# Designing a minibinder for a rhodanese-like protein

The target is a rhodanese-like domain-containing protein from a Pseudobdellovibrionaceae bacterium.

Target sequence, possibly one domain of the protein: MTSDFSLREIGGFQFENLIRNRIPFLLFNLGADTKGLFPSYHQGHLERQTIQGSQDEAVIKIREAAAPAEQAIVLLSQDGRSCELVATQLEEAGYTNVYWVKGGMNSLRQEITGG

Starting minibinder, 94 residues: MSRKEAIKALIKAIKMSLALAIDEKSEKSSKIAEKYIEAQELLKEAEKNLESGNEDEALKDAEKAYKIIKEISKKTGNKFDDRVVANFLKKLKN

Co-folded model of the target and the binder:
């Protein structure tokens, strides 16, 4: 319906915060290259929380992971596009705690390497 | 879902909100940093109370943390969708 998804866009700093503080969220990766984003300790945590898939597979794979409706889910694509569509599909499926990385991996790598 | 499980889920949702309320600019503000630490300590206290079976105290700690987080969000302009937290709080306080 008329959800304001600007409330759900997150930046690189917030994404780093999620990882550094080991917040229990699921990452749904829409084909972005996440290798070498964090040091080994944090990278392992990220990878254990990552589900890989296409736009079409997001609802199915998150349901198969038995995520509860309130599970924090972060969407990541290479350039940030299509995340709003996937977030809408997840909300229609009953997932109410969905975010995405503004500008995708392209922006995230710039912010992390520049920081 | 048991009351304990609901409070655990609430604490997890509030931790997510806390991580999202702050950015690099606001992290450098001593006033915001003090509030951030206060909220973190309340969430740690909530977890300890929950594990000890003190569910009412855990819920009170979580509520206090969430109020601080909303203050941080207002000052920083970093917004988050608070529907999950609000729904759990409403259910748990009835």

The site combines a largely nonpolar patch (target L18, I23, A72 and Y99) with a helix face (target F13, Q14 and N17) and nearby loops. Residues not marked as the target's belong to the binder. All structures and binding effects here are computed, and none was measured in a laboratory.

## Helix 1 and the loop before helix 5

What does D81F do to the starting design?

Prediction: Computed affinity holds steady, so the edit is dropped. Loop residue D81 only grazes target L7, R8 and Y99, and the ring merely brushes target Y99.

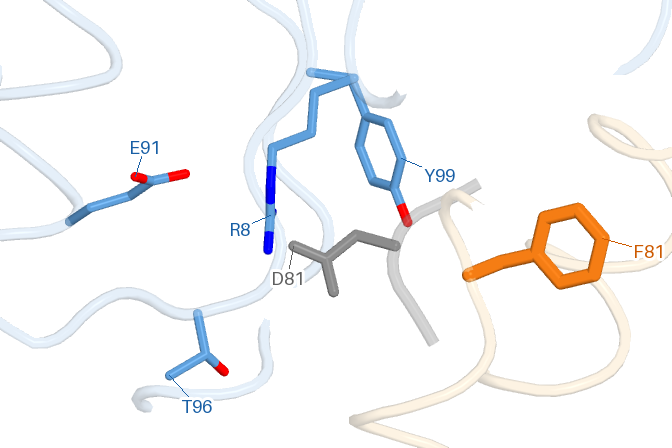
D81F near target R8 and Y99, with the old side chain gray, the new one orange and target residues blue. These views use one predicted model apiece and draw its polar contacts as dashes; some don't hold up in repeat predictions, and the text doesn't count them.

What happens with M16F in helix 1?

Prediction: Modelled affinity rises, and this variant becomes the current lead. Phenylalanine keeps methionine's contacts with target L18, I23, A72 and Y99 and adds target F25 and V74. The broad, rigid ring probably fills this hydrophobic patch more completely.

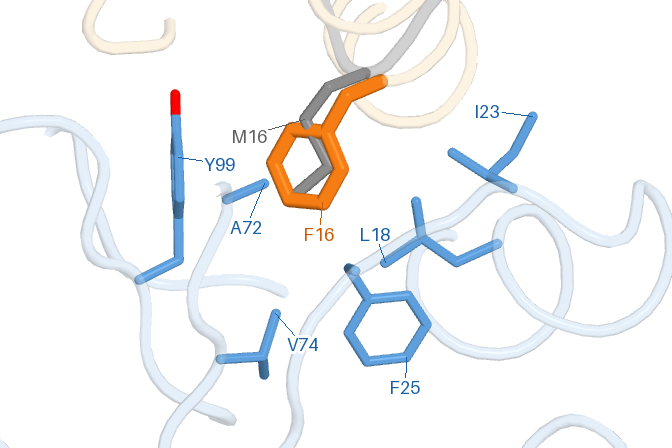
M16F with target L18, I23, F25, A72, V74 and Y99.

How do A9L, L20F, E27F and D81E fare together?

Prediction: Expected affinity falls sharply, and the current lead stays. No reliable bound structure emerges. Crowding where L20 meets target I10, Q14 and Y99 is possible, but no single edit can be blamed.

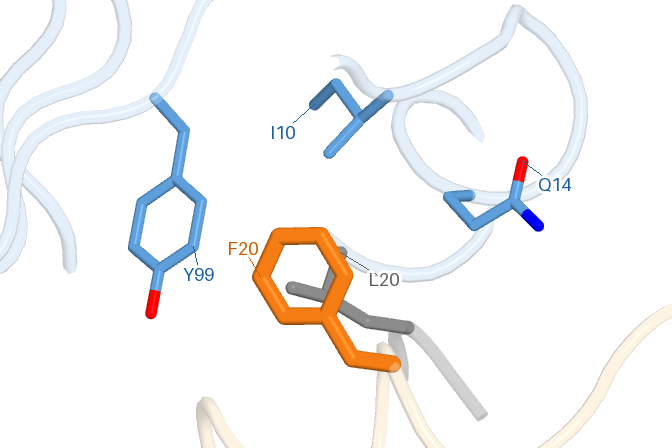
L20F with target I10, Q14 and Y99.

What follows from the loop edit F80Q?

Prediction: Computed affinity rises, and Q80 joins F16 in the current lead. Both side chains only skim target L7. Elsewhere, I22 settles against target F13 and D81 forms a salt bridge with target R8, while K79 loosens from target L7, so the benefit may be indirect.

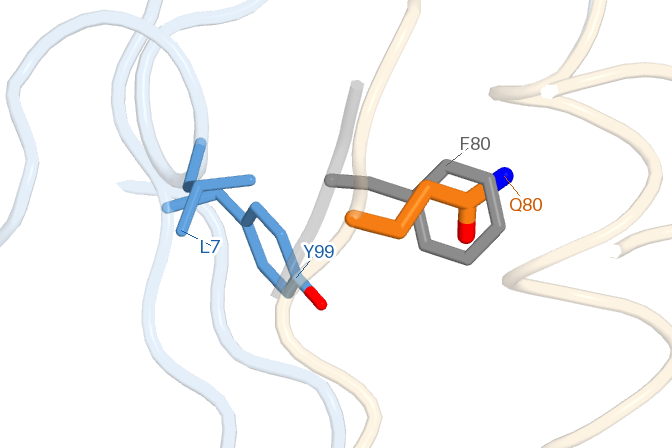
F80Q with target L7 and Y99.

What about D23E, K79P, Q80G and V84I?

Prediction: Modelled affinity falls far below the current lead's. P79 gains packing against target L7, and I84 trades target E70 for target T96, but R83 loses its salt bridge to target E91. Adjacent proline and glycine may also reshape the loop.

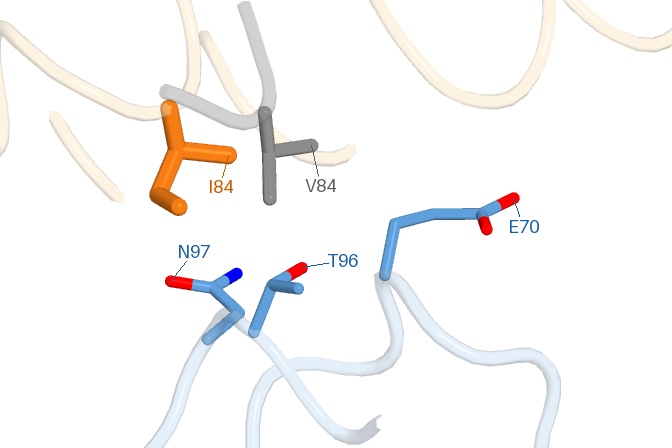
V84I with target E70, T96 and N97.

How does the binder respond to A13N, E24P, N78L and D81G?

Prediction: Expected affinity rises, and all four edits enter the current lead. Two previously idle positions engage: N13 hydrogen-bonds to the backbone of target E70, and L78 lies against target F13, a natural partner for leucine. Position 24 shifts from target F13 to target N17, which also bonds to the backbone of I22. Together these gains seem to outweigh losing D81's salt bridge.

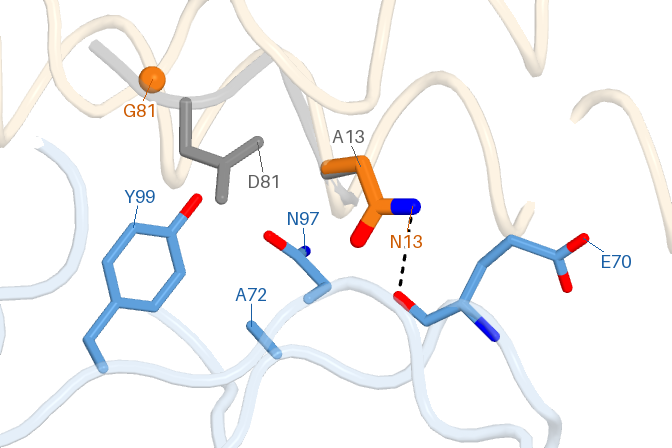
D81G and A13N near target E70, N97 and Y99, with the old binder laid onto the new pose.

What comes of K15V, F16V, L78W and Q80Y?

Prediction: Computed affinity falls steeply. V15 gains target I23, but V16 retains only target A72 from the hydrophobic patch, and W78 leaves target F13 for target Q14. In the current lead, Q80 hydrogen-bonds with target E9, Q14 and Y99, whereas Y80 makes none of these bonds. Any of these losses could contribute.

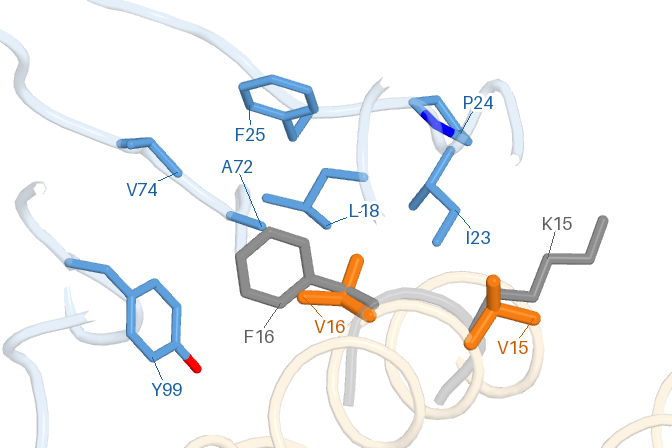
F16V and K15V near target L18, I23 and A72.

Does G77V change anything?

Prediction: Modelled affinity falls. Glycine has no lasting contact, and valine only brushes the target. However, L78 loses target F13, and Q80 loses its packing on target L7 and its bond to target E9. Glycine's flexibility may let the loop position these neighbors.

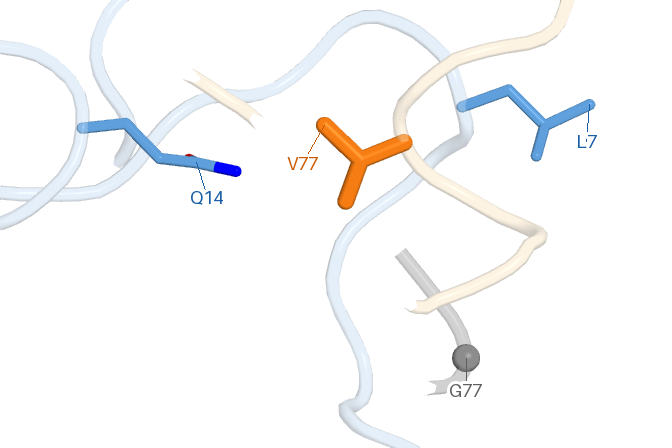
G77V near target L7 and Q14, with the old binder laid onto the new pose.

## The turn into helix 2 and the surrounding helices

What does D23F do in the turn?

Prediction: Expected affinity is about level, so D23 stays. The ring keeps target F13 and reaches target M1, but a contact with a potentially mobile chain end may be worth little.

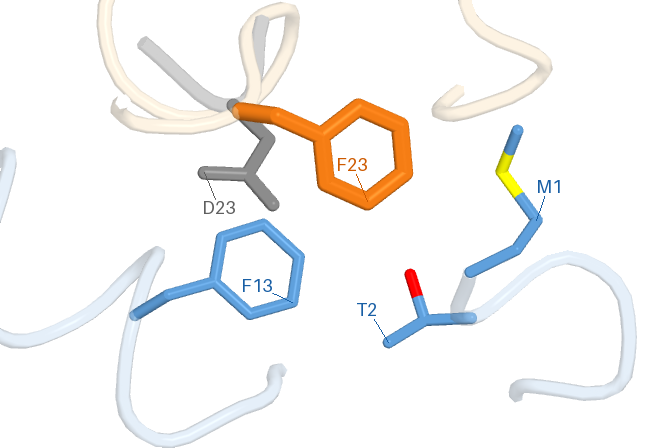
D23F with target M1, T2 and F13.

And D23Y combined with P24Q, R83D and V84T?

Prediction: Computed affinity takes a large fall. In the current lead, D23, P24 and V84 rest on target F13, N17 and N97, respectively. The variant's placement is too uncertain for contacts to explain the loss.

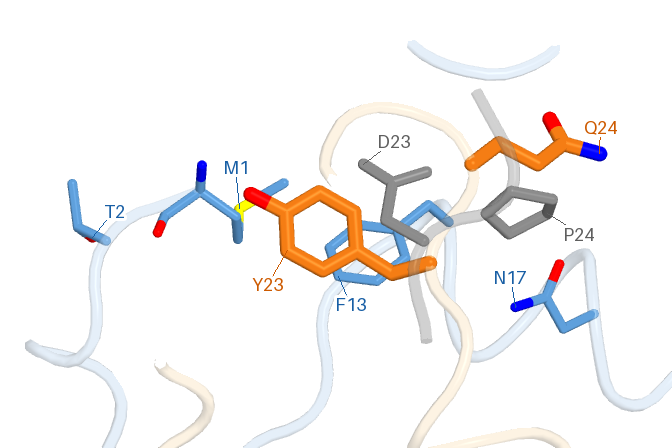
D23Y and P24Q near target F13 and N17, with the variant laid onto the earlier pose.

Where do N13Y, A19F, I22M and K25Y take the design?

Prediction: Modelled affinity falls. F19 exchanges target L18 for packing on target N17, N21 and I23, and M22 preserves the backbone bond to target N17. Y13 loses the hydrogen bond to target E70, and Y25 loses lysine's salt bridge to target E16. The new packing may not repay those polar losses.

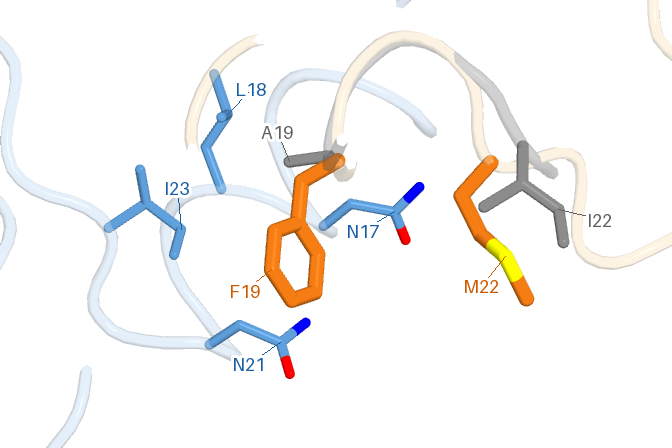
A19F and I22M with target N17, L18, N21 and I23.

What results from L20V, D23F, R83N and K91R?

Prediction: Expected affinity falls. V20 touches target L18 but gives up target Y99 and the backbone bond to target Q14. R91, though still positive, loses the salt bridge to target E70. D23F alone is neutral, so the other edits are likelier causes.

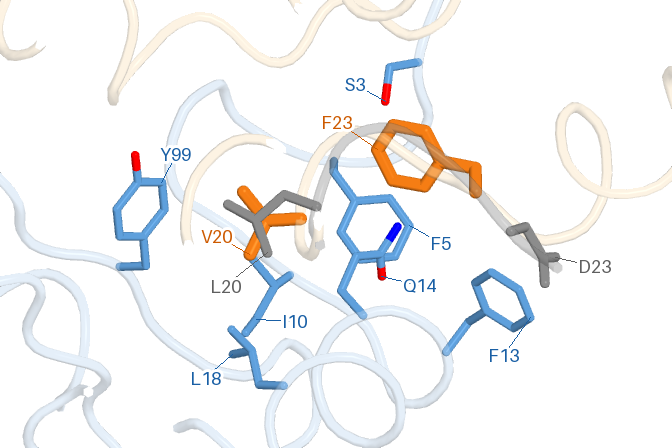
L20V and D23F near target I10, F13, Q14 and Y99.

How about N13R, I22M, F88M and K93L?

Prediction: Computed affinity falls a long way. R13 keeps the bond to target E70 and adds one to target N97, while V84 leaves target N97 and M88 lacks F88's contact with target E70. The long arginine may displace helix 5, though no variant isolates it.

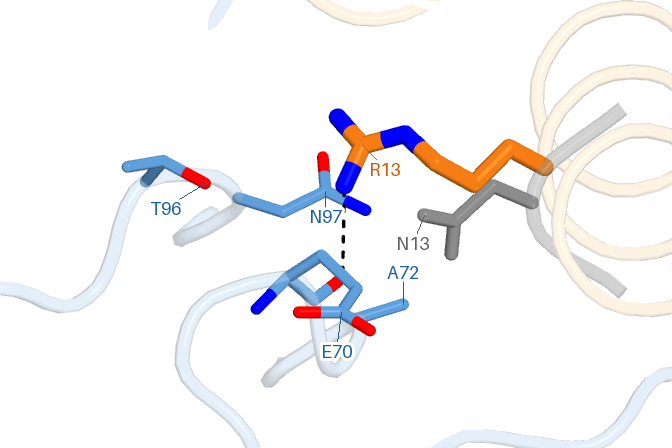
N13R with target E70, A72, T96 and N97.

## The nonpolar patch and its rim

What is the effect of F16N?

Prediction: Modelled affinity falls sharply, and the binder has no dependable placement. A small, polar amide probably cannot cover the hydrophobic patch as the ring does, and burying it without hydrogen-bond partners is costly.

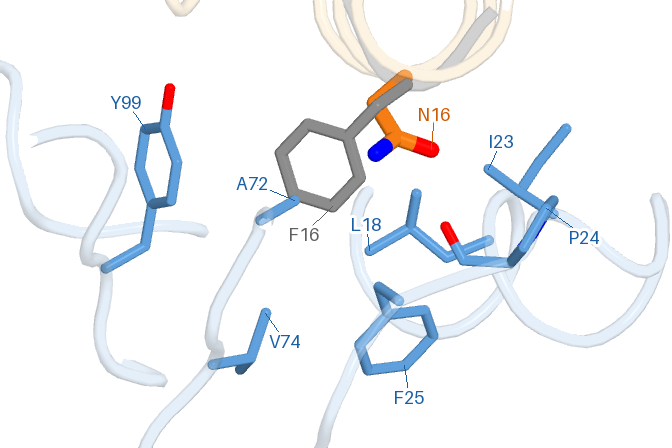
F16N near target L18, F25 and V74, with the variant laid onto the earlier pose.

What do K12F, L78N, K79Y and Q80V do together?

Prediction: Expected affinity falls greatly. F12 gains packing on target P24, Y79 gains it on target L7, and N78 still meets target F13. Valine, however, loses Q80's hydrogen bonds, a plausible cause among these simultaneous changes.

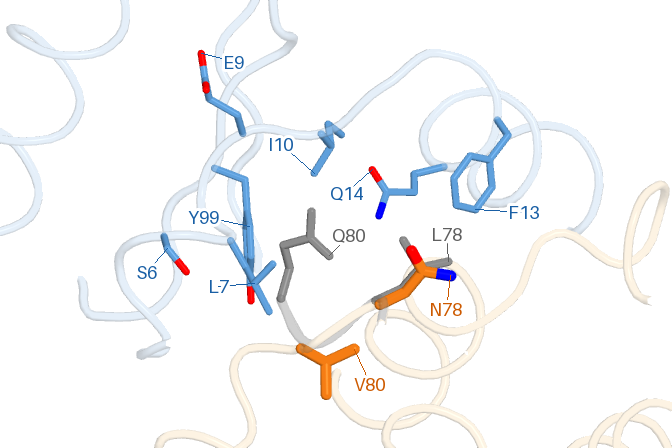
Q80V and L78N near target L7, E9, F13 and Q14.

How does L20S compare with the current lead?

Prediction: Computed affinity falls. Serine keeps the backbone bond to target Q14 but loses leucine's packing on target I10, Q14 and Y99, and I22's bond to target N17 also goes. The position appears to need nonpolar bulk.

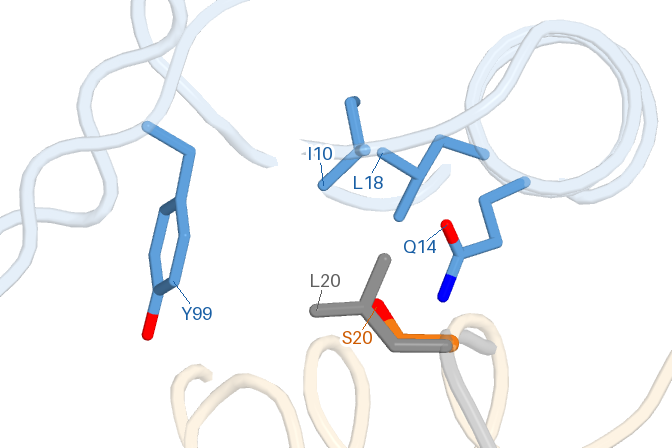
L20S with target I10, Q14, L18 and Y99.

What happens with F16D, D23Y, Q80W and G81F?

Prediction: There is a steep fall in modelled affinity, with no trustworthy complex to inspect. Placing a charge at the hydrophobic patch and removing Q80's amide are both likely liabilities.

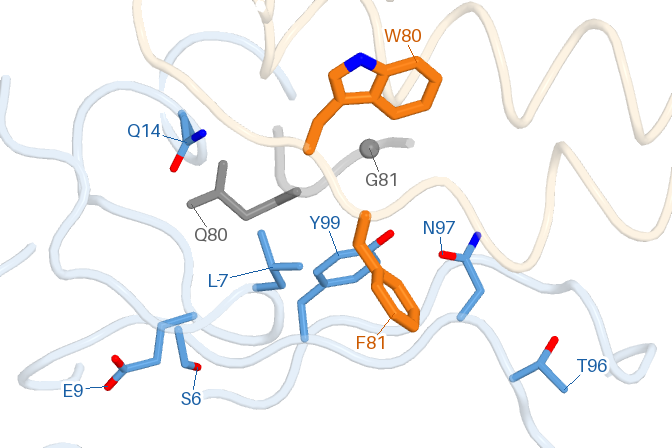
Q80W and G81F near target L7, E9, Q14 and Y99, with the variant laid onto the earlier pose.

What follows from D23S, E27K, R83K and F88M?

Prediction: Expected affinity rises, making this variant the current lead. Unlike E27, K27 hydrogen-bonds to target N17. S23 eases off target F13 as P24 moves onto it, and M88 keeps target E70. A19 trades target L18 for packing on target N17 and I23, while L20 loses target Y99. The new bond may help, but the gain belongs to the whole set.

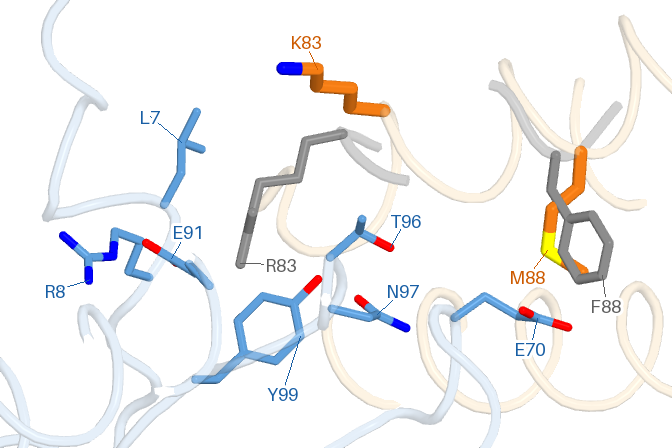
R83K and F88M near target R8, E70, E91 and N97.

Does K79H make a difference?

Prediction: Computed affinity is essentially unchanged, so K79 stays. Lysine only grazes target L7, whereas histidine lies against target Y99. Q80 meanwhile loses its bonds to target E9 and Q14, so gains and losses may cancel.

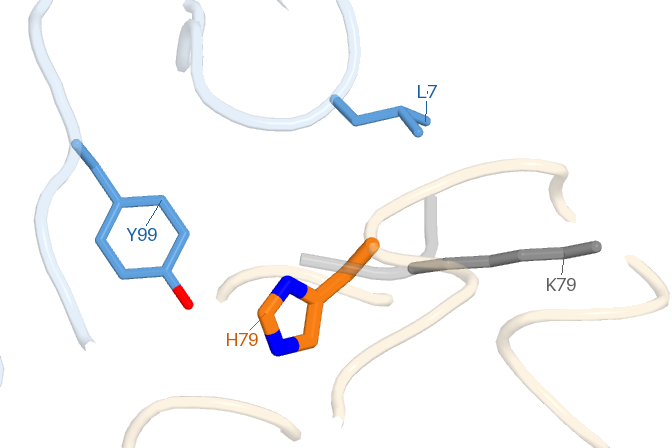
K79H with target L7 and Y99.

## The whole interface

The best design carries A13N, M16F, D23S, E24P, E27K, N78L, F80Q, D81G, R83K and F88M. Its predicted affinity is far above the starting design's, and its interface is modelled with confidence.

Final sequence: MSRKEAIKALIKNIKFSLALAISPKSKKSSKIAEKYIEAQELLKEAEKNLESGNEDEALKDAEKAYKIIKEISKKTGLKQGDKVVANMLKKLKN

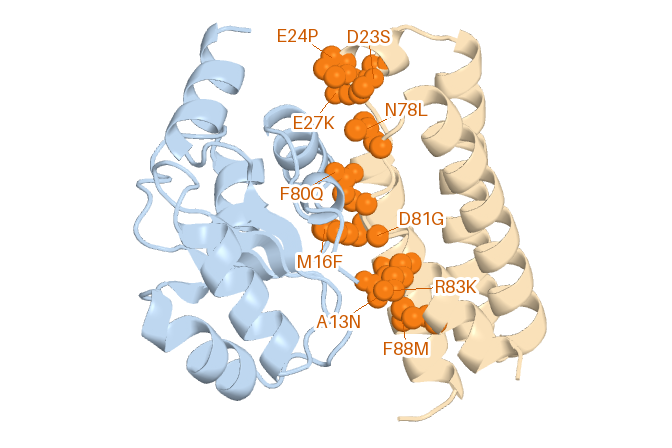
The final complex, with the target pale blue, the binder pale orange and side chains that differ from the start as orange spheres.

The predictions favor hydrophobic anchors on helix 1: phenylalanine at 16, covering target L18, I23, F25, A72, V74 and Y99, and leucine at 20, against target I10, Q14 and L18. In the loop, they favor glutamine at 80, hydrogen-bonding to target Q14 and the backbone of target S6 and E9, with glycine at 77.

Other preferences rest on combined edits. Nonpolar L78 and P24 cover target F13, polar N13 bonds to target E70 and N97, and K27 joins the backbones of A19 and I22 in bonding to target N17. The backbone of G81 bonds to target Y99, while V84 and M88 rest on target N97 and E70, respectively.

The predictions argue against small or polar residues at 16 and 20, valine at 77, and combinations that remove Q80. Extra aromatic rings at rim positions such as 23 and 81 bring no predicted gain on their own.